Substitutions in a nanobody against an Enterobacterales acyl-CoA dehydrogenase

The binder covered a surface of strands and adjoining loops, where hydrophobic valine, leucine, isoleucine and methionine side chains were bordered by polar and charged ones. The target was an acyl-CoA dehydrogenase from Enterobacterales, or possibly one domain of it, and the binder was a nanobody (VHH). All structures and outcomes were computational predictions, untested by experiment.

Target sequence: MKLLTVLPLMILCFSAKASDFKKINGIISLYQSKNQTTFSINSSLGTTSGVCEIGGELTLIDARKGQRNRWVYSDQSSMCVVLISELDNGAMQVISKDCDKYCGVTSIGSINGTYNK

Starting nanobody: EVQLVESGGGVVQPGGSLRLSCAASGFTFDIVMLYWYRQAAGIERELIAAINLRGSTTYVDSVKGRFTISRDNSENTMYLQMNSLRAEDTGLYYCATKAILGDDEIERYWGQGTLVTVSS

In silico complex, binder last:
């Protein structure tokens, strides 16, 4: 009776570094790899059923006093802009303009705010 | 003070070409998305082309293949190359952006527009 032992193939994987930050009814995830930082936001307003969902590629820009890092996202098909600032305390401050297309009606405005680790 | 100043508009025959320029000042140019809008008589402004801070471009279908948006960050200038012009391209052409200001504010700015007339 032959028992064939199959050795598992070790696959080398390269993974992006991910970081999650939260506020009441919202999460932002940052995904950093060698050449690229991306984000995703999922948010709502309290007990409503609507959500905002937005994500994409971030561009690093010069930080201001009180910030460790700052990024901008600009939507290529609209005038939606998201500004993400990492504060000295490690929180993520998010400001957006003209991004309502990514939101259910009952969740408009829920993207904005301070997200903590 | 934020300023956007368009130039290069004029009268051209159908099938002709024009190059529009948008000179920008008063904000950090290389970190913003830049837009061209046009407005025909009696119609709301329409977005026709956009270019992001890395140079990636988007066009509406009616201009795709005929118009080319570009930016020169060293000259703080955006361009619109318009080829194979048609009568329906007649209108007032605006450059626009969302500038990031010193208080982490995002504000929309428009130029005053440059007129393009396509007629035989």
């Amino acid at each position: 009776m032959k028992l064939l032992t199959v050795l598992p193939l070790m696959i080398l994987c390269f993974s992006a570094k991910a970081s999650d930050f939260k506020k009441i009814n919202g999460i932002i995830s940052l995904y950093q790899s060698k050449n690229q930082t991306t984000f995703s936001i999922n948010s709502s307003l309290g007990t409503t059923s609507g959500v905002c969902e937005i994500g994409g590629e971030l561009t690093l820009i010069d930080a201001r006093k009180g910030q460790r890092n700052r990024w901008v996202y600009s939507d290529q098909s609209s005038m939606c802009v998201v500004l993400i600032s990492e504060l000295d305390n490690g929180a993520m401050q998010v400001i957006s303009k003209d991004c309502d297309k990514y939101c259910g009606v009952t969740s408009i405005g829920s993207i904005n705010g301070t997200y903590n680790k | 003070e934020v300023q956007l100043v368009e130039s290069g508009g004029g009268v051209v025959q159908p099938g002709g070409s024009l190059r529009l320029s948008c000179a920008a000042s008063g904000f950090t140019f290389d970190i913003v998305m830049l837009y061209w809008y046009r407005q025909a008589a009696g119609i709301e402004r329409e977005l026709i082309a956009a270019i992001n801070l890395r140079g990636s471009t988007t066009y509406v279908d009616s201009v795709k293949g005929r118009f080319t948006i570009s930016r020169d960050n060293s000259e703080n200038t955006m361009y619109l190359q318009m080829n194979s012009l048609r009568a329906e391209d007649t209108g007032l052409y605006y450059c626009a952006t969302k500038a990031i200001l010193g208080d982490d504010e995002i504000e929309r700015y428009w130029g005053q527009g440059t007129l393009v007339t396509v007629s035989s």

Residues were numbered sequentially along each chain, without an antibody numbering scheme. At the start, CDR1 and CDR2 reached target residues E57, T59, I61 and the stretch from S74 to M79. CDR3 covered target V72, V81, L83 and I95 and paired with nearby charges. Each round altered the working design, meaning the best design up to that point.

Round 1. The CDR3 substitutions I100M and E107D were predicted to impair binding and were dropped. Binder I100 had rested on target V72 and L83, while binder E107 had formed a salt bridge with target K97. The variant could not be placed reliably on the target. Flexible methionine may have fitted the hydrophobic patch less well, or the shorter aspartate may have fallen short of the lysine.

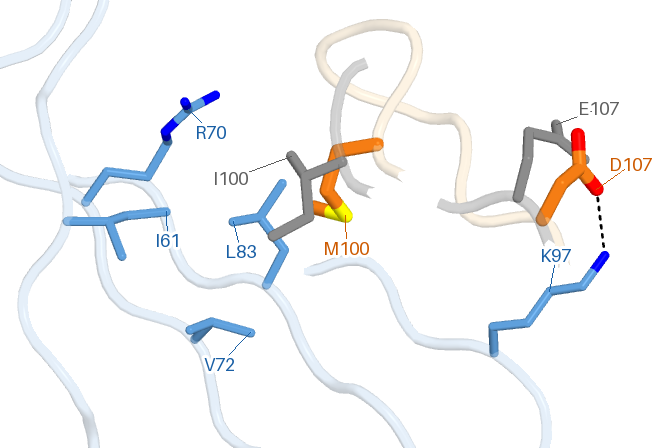
I100M and E107D near target V72, L83 and K97, with old side chains in gray, new ones in orange and target residues in blue. These views use one predicted model apiece and draw its polar contacts as dashes; a bond that most other predictions lack is treated as absent in the text.

Round 2. M33I in CDR1 left predicted binding about the same and was not adopted. Methionine had lain against target S74, D75 and Q76, whereas the shorter, branched isoleucine reached only S74. Binder N52 and the backbone of binder S56 gained hydrogen bonds to target Q76, possibly offsetting the lost packing.

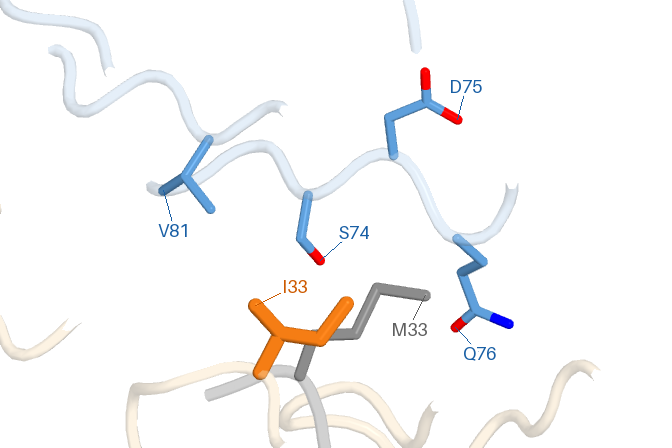
M33I beside target S74, D75 and Q76.

Round 3. Together, I100N and D103E in CDR3 were predicted to impair binding, so the working design stood. No dependable model of the complex emerged. Binder D103 had only grazed target R64, whereas binder I100 had covered target V72 and L83. Placing a polar amide on that nonpolar patch was the likelier cause, although the substitutions were not separated.

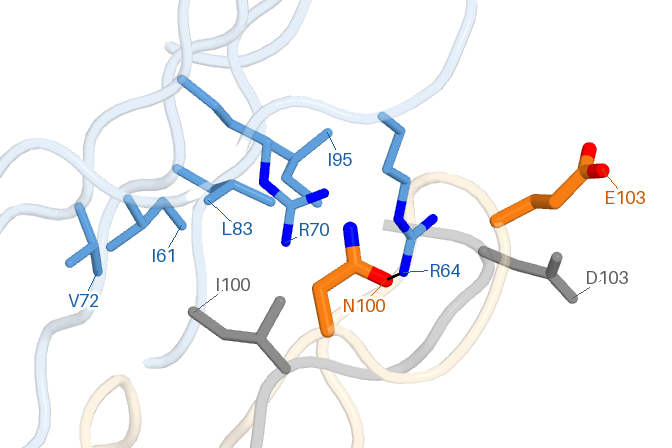
I100N and D103E near target R64, V72 and L83.

Round 4. Y35L in CDR1 with L53F in CDR2 made little difference to predicted binding, and neither was kept. Binder L35 still touched target M79 but lacked the tyrosine's hydrogen bond to the backbone of target S78. The larger binder F53 extended from target T59 to I61 and V72, while binder R54 stopped packing against target E57. Gains and losses may have cancelled.

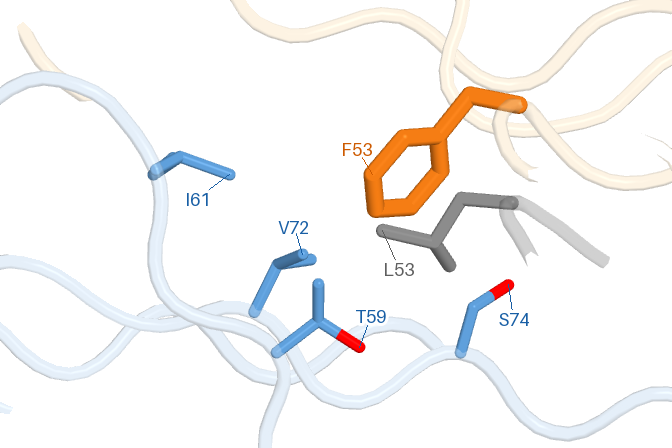
L53F beside target T59, I61 and V72.

Round 5. Combining L53T in CDR2 with I100Y in CDR3 was predicted to impair binding, and both were discarded. The leucine had contacted target T59, and the isoleucine target V72 and L83, but the variant's placement was uncertain. Tyrosine may have been too bulky for its site, or threonine too small and polar to replace leucine.

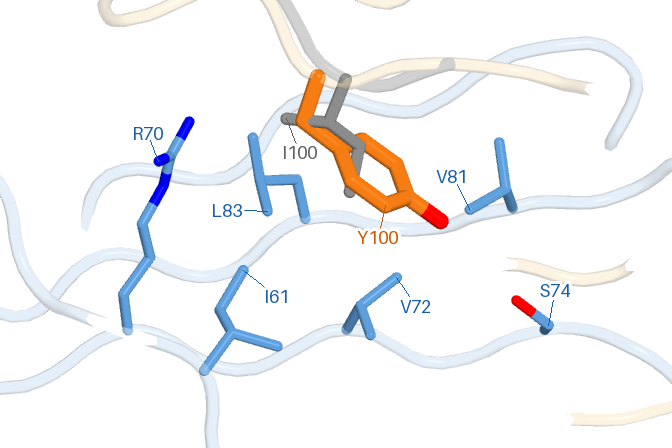
I100Y among target V72, V81 and L83.

Round 6. With M33I in CDR1 and D103G in CDR3, predicted binding was essentially unchanged, and the pair was set aside. Binder I33 retained contact with target S74 and Q76 but not D75. Glycine, like the aspartate before it, only brushed target R64. These modest differences were consistent with the outcome.

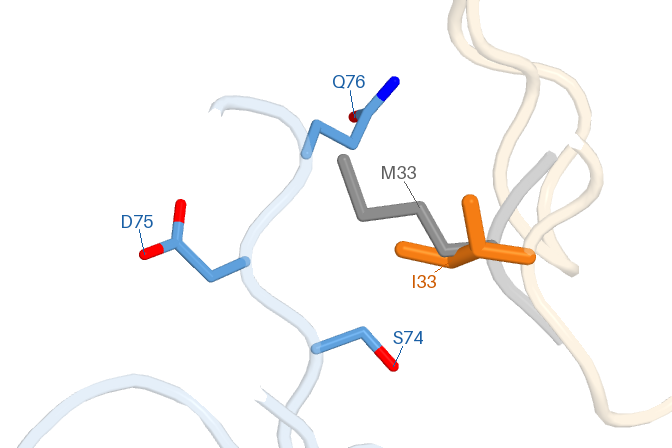
M33I next to target S74, D75 and Q76.

Round 7. L53I in CDR2 was predicted to impair binding and was rejected. Leucine had leaned on target T59, and its isomer yielded no trustworthy pose in which to compare contacts. Isoleucine, like the threonine of round 5, branches next to the backbone, a shape this part of CDR2 may have accommodated poorly.

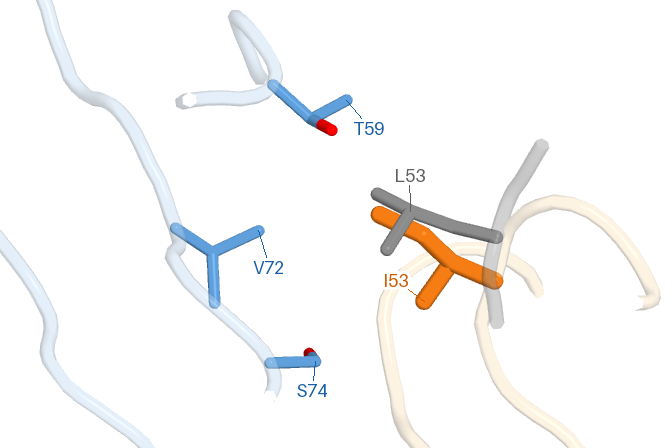
L53I near target T59, V72 and S74.

Round 8. D103G alone in CDR3 was predicted to improve binding and entered the working design. Contact with target R64 stayed marginal, while target Q76 lost its packing with binder M33 and a hydrogen bond with binder T58. The contacts therefore did not explain the gain. Glycine may have eased the loop's conformation, although no benefit had appeared alongside M33I in round 6.

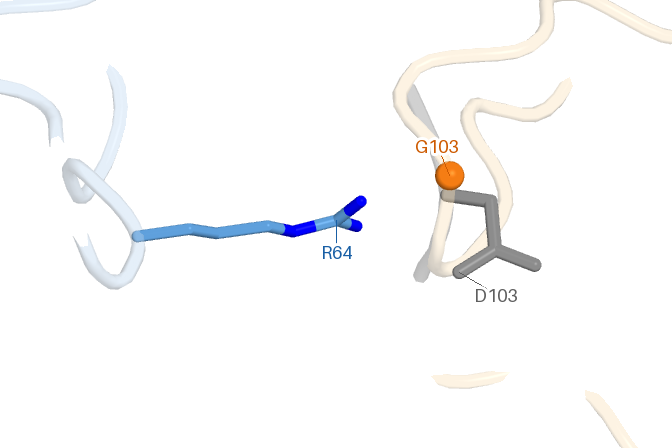
D103G beside target R64.

Round 9. The CDR1 substitution Y35F was predicted to impair binding, and tyrosine stayed. The ring still met target M79, but removing the hydroxyl removed the hydrogen bond to the backbone of target S78. Binder K98 also lost contact with target K97. The hydrogen bond probably mattered, in which case L53F may have masked its loss in round 4.

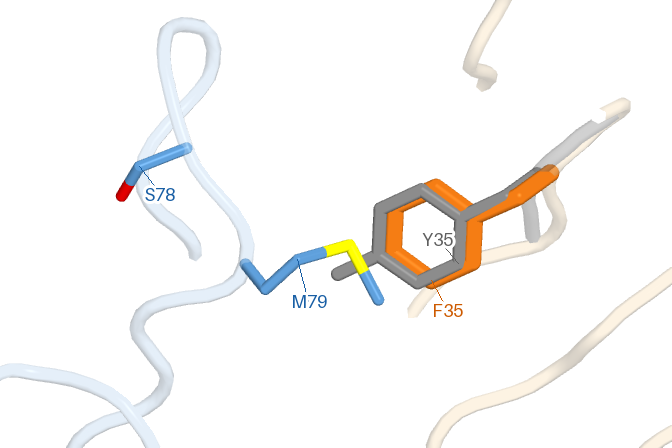
Y35F beside target S78 and M79.

Round 10. K98V and R108D, both in CDR3, were predicted to improve binding and were carried forward. Both original residues had formed salt bridges with target D98. Binder V98 gave up its bridge and a hydrogen bond to the backbone of target M79, but still lay against target M79, V81 and K97. Binder D108 stayed on target M79 and brought a like charge near target D98, which is normally unfavorable. Elsewhere, binder M33 and T58 regained their lost contacts with target Q76, and binder Y35 settled against target S78. A compact nonpolar side chain beside target M79 and V81 may have outweighed the lost ion pairs, but neither substitution was tested alone.

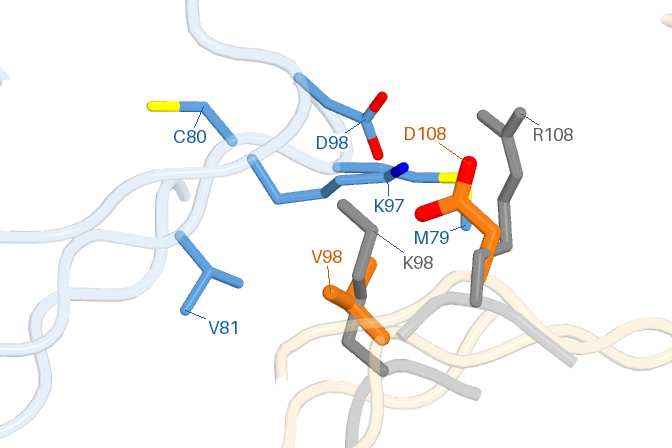
K98V and R108D near target M79, V81, K97 and D98.

Round 11. Pairing M33I in CDR1 with E105R in CDR3 was predicted to improve binding, and both joined the working design. Isoleucine preserved the contacts with target S74 and Q76. Binder R105 skimmed target I95, where the glutamate had made no lasting contact. Binder A50 and L53 gained packing against target Q76 and V72, respectively, and binder R54 exchanged its hydrogen bond with target T59 for packing. The benefit may have reflected a resettled CDR2 or a less acidic CDR3, and could not be assigned to either substitution.

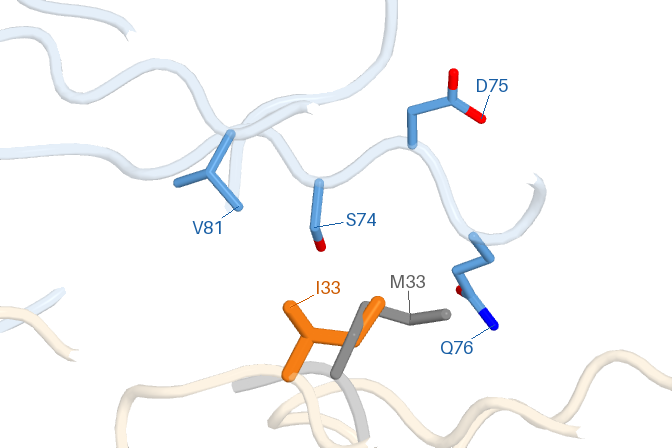
M33I among target S74, D75, Q76 and V81.

Round 12. D30I in CDR1 was predicted to improve binding and was retained. Aspartate had lacked a stable partner, and isoleucine made only glancing contact with target I61 and R70. However, binder V32 now rested on target V72 and V81, and binder R54 recovered its hydrogen bond to target T59. Binder I31, A50 and L53 lost packing with target I61, Q76 and V72, respectively. The effect was plausibly indirect, with CDR1 shifting onto the hydrophobic strands.

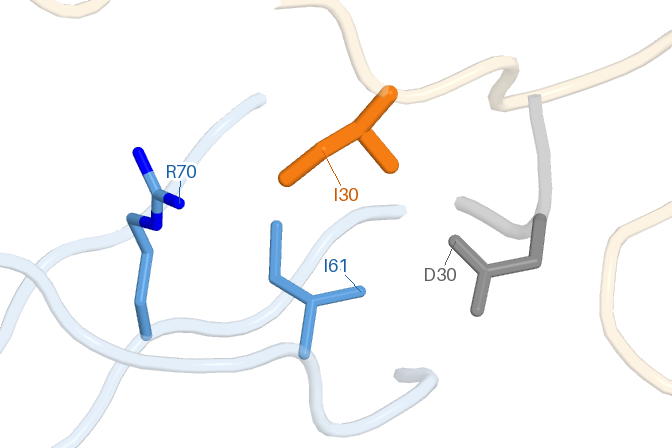
D30I near target I61 and R70, with the previous binder superimposed on the new pose.

Round 13. T58R in CDR2 had no clear effect on predicted binding, so threonine remained. Arginine lost the hydrogen bond to the backbone of target Q76 but lay along both Q76 and S77. Broader contact from the long side chain may have compensated.

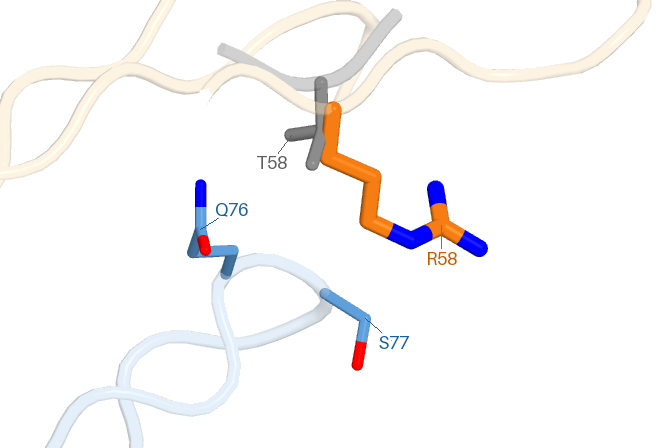
T58R beside target Q76 and S77.

Round 14. After T58S in CDR2 and I106L in CDR3, predicted binding was much as before, and neither was adopted. Serine's hydroxyl preserved the hydrogen bond to the backbone of target Q76, without threonine's packing. Leucine kept target V81, I95, S96 and K97 and added L83. Binder D104 gained a hydrogen bond to target S85, while binder I100 slipped off target V72, suggesting an even exchange.

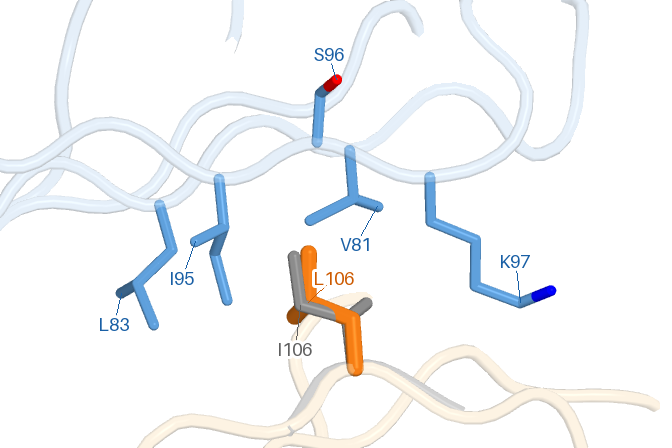
I106L among target V81, L83, I95 and K97.

Round 15. I33T in CDR1 was predicted neither to improve nor to impair binding appreciably, and was not kept. Threonine replaced packing against target S74 and Q76 with a hydrogen bond to S74, while binder R54 lost its hydrogen bond to target T59. This polar part of the target appeared to accept either kind of contact.

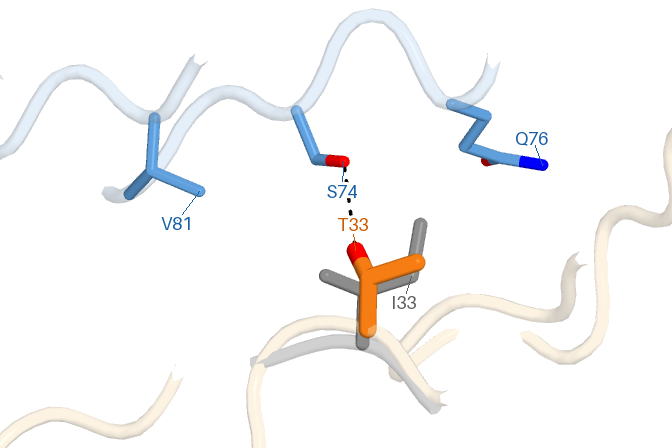
I33T near target S74, Q76 and V81.

Round 16. In CDR2, L53Y was predicted to impair binding and was discarded. Tyrosine reached target I61 as well as T59, and binder I106 gained contact with target L83. However, the working design's salt bridge between binder D108 and target K97 disappeared. That loss, or the cost of accommodating a hydroxyl absent from round 4's phenylalanine, may have outweighed the added packing.

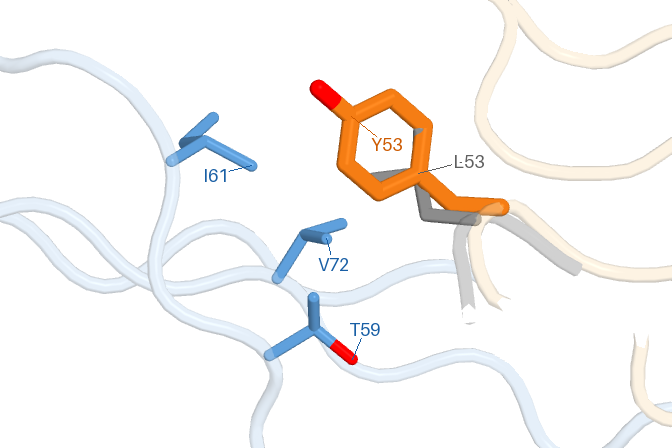
L53Y beside target T59, I61 and V72.

Round 17. L53R at the same CDR2 position left predicted binding roughly level, and leucine stayed. Arginine contacted target T59 and I61, presumably through its aliphatic stem, and binder I106 again reached target L83. These were the same gains as with tyrosine, but the salt bridge to target K97 survived, which may explain the different outcome.

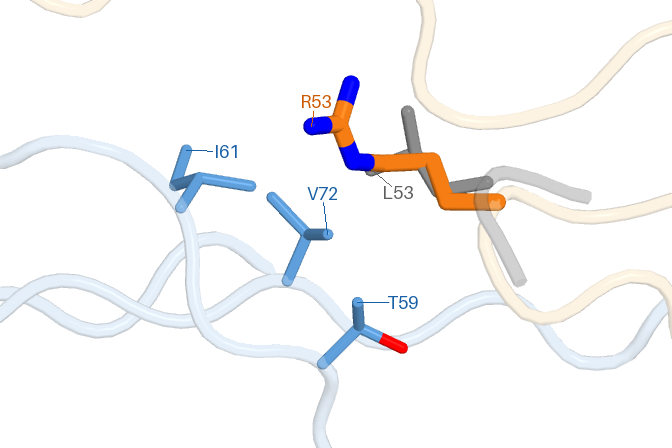
L53R beside target T59, I61 and V72.

The best design overall was the one reached in round 12, carrying D30I, M33I, K98V, D103G, E105R and R108D. It was predicted to bind far better than the starting nanobody, and its interface was modelled with confidence.

Final nanobody: EVQLVESGGGVVQPGGSLRLSCAASGFTFIIVILYWYRQAAGIERELIAAINLRGSTTYVDSVKGRFTISRDNSENTMYLQMNSLRAEDTGLYYCATVAILGGDRIEDYWGQGTLVTVSS

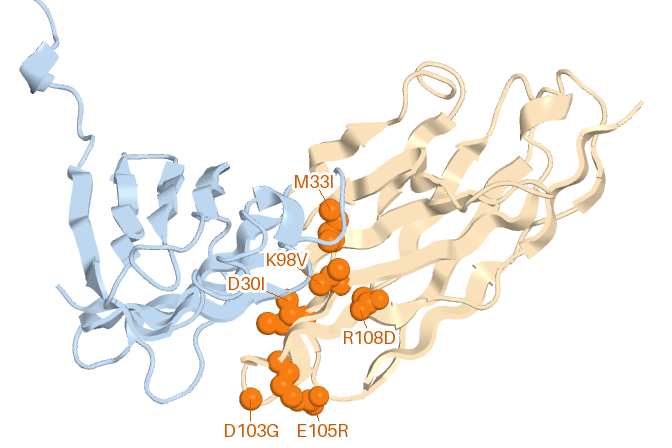
The whole final complex, with the target in pale blue, the binder in pale orange and side chains that differ from the start as orange spheres.

The predictions favored aliphatic side chains over the target's hydrophobic center, with binder V32, V98, I100 and I106 covering target V72, M79, V81, L83 and I95. Around it, binder Y35 hydrogen-bonded to the backbone of target S78, and binder N52, S56 and T58 to target Q76. Salt bridges joined binder R54 to target E57, binder D104 to target R64 and R70, and binder D108 to target K97, although R54 and D104 were never varied. At the margins, isoleucine at binder position 30 and glycine at 103 were each preferred to aspartate, while R105 was favored as part of a pair. Binder position 33 tolerated methionine, isoleucine or threonine, and position 58 threonine, serine or arginine.

The predictions argued against removing the hydroxyl of binder Y35 and against isoleucine or tyrosine at position 53, where nothing tried surpassed leucine. They also favored keeping binder I100, since every variant that replaced it lost a reliable pose, though always in the company of another substitution.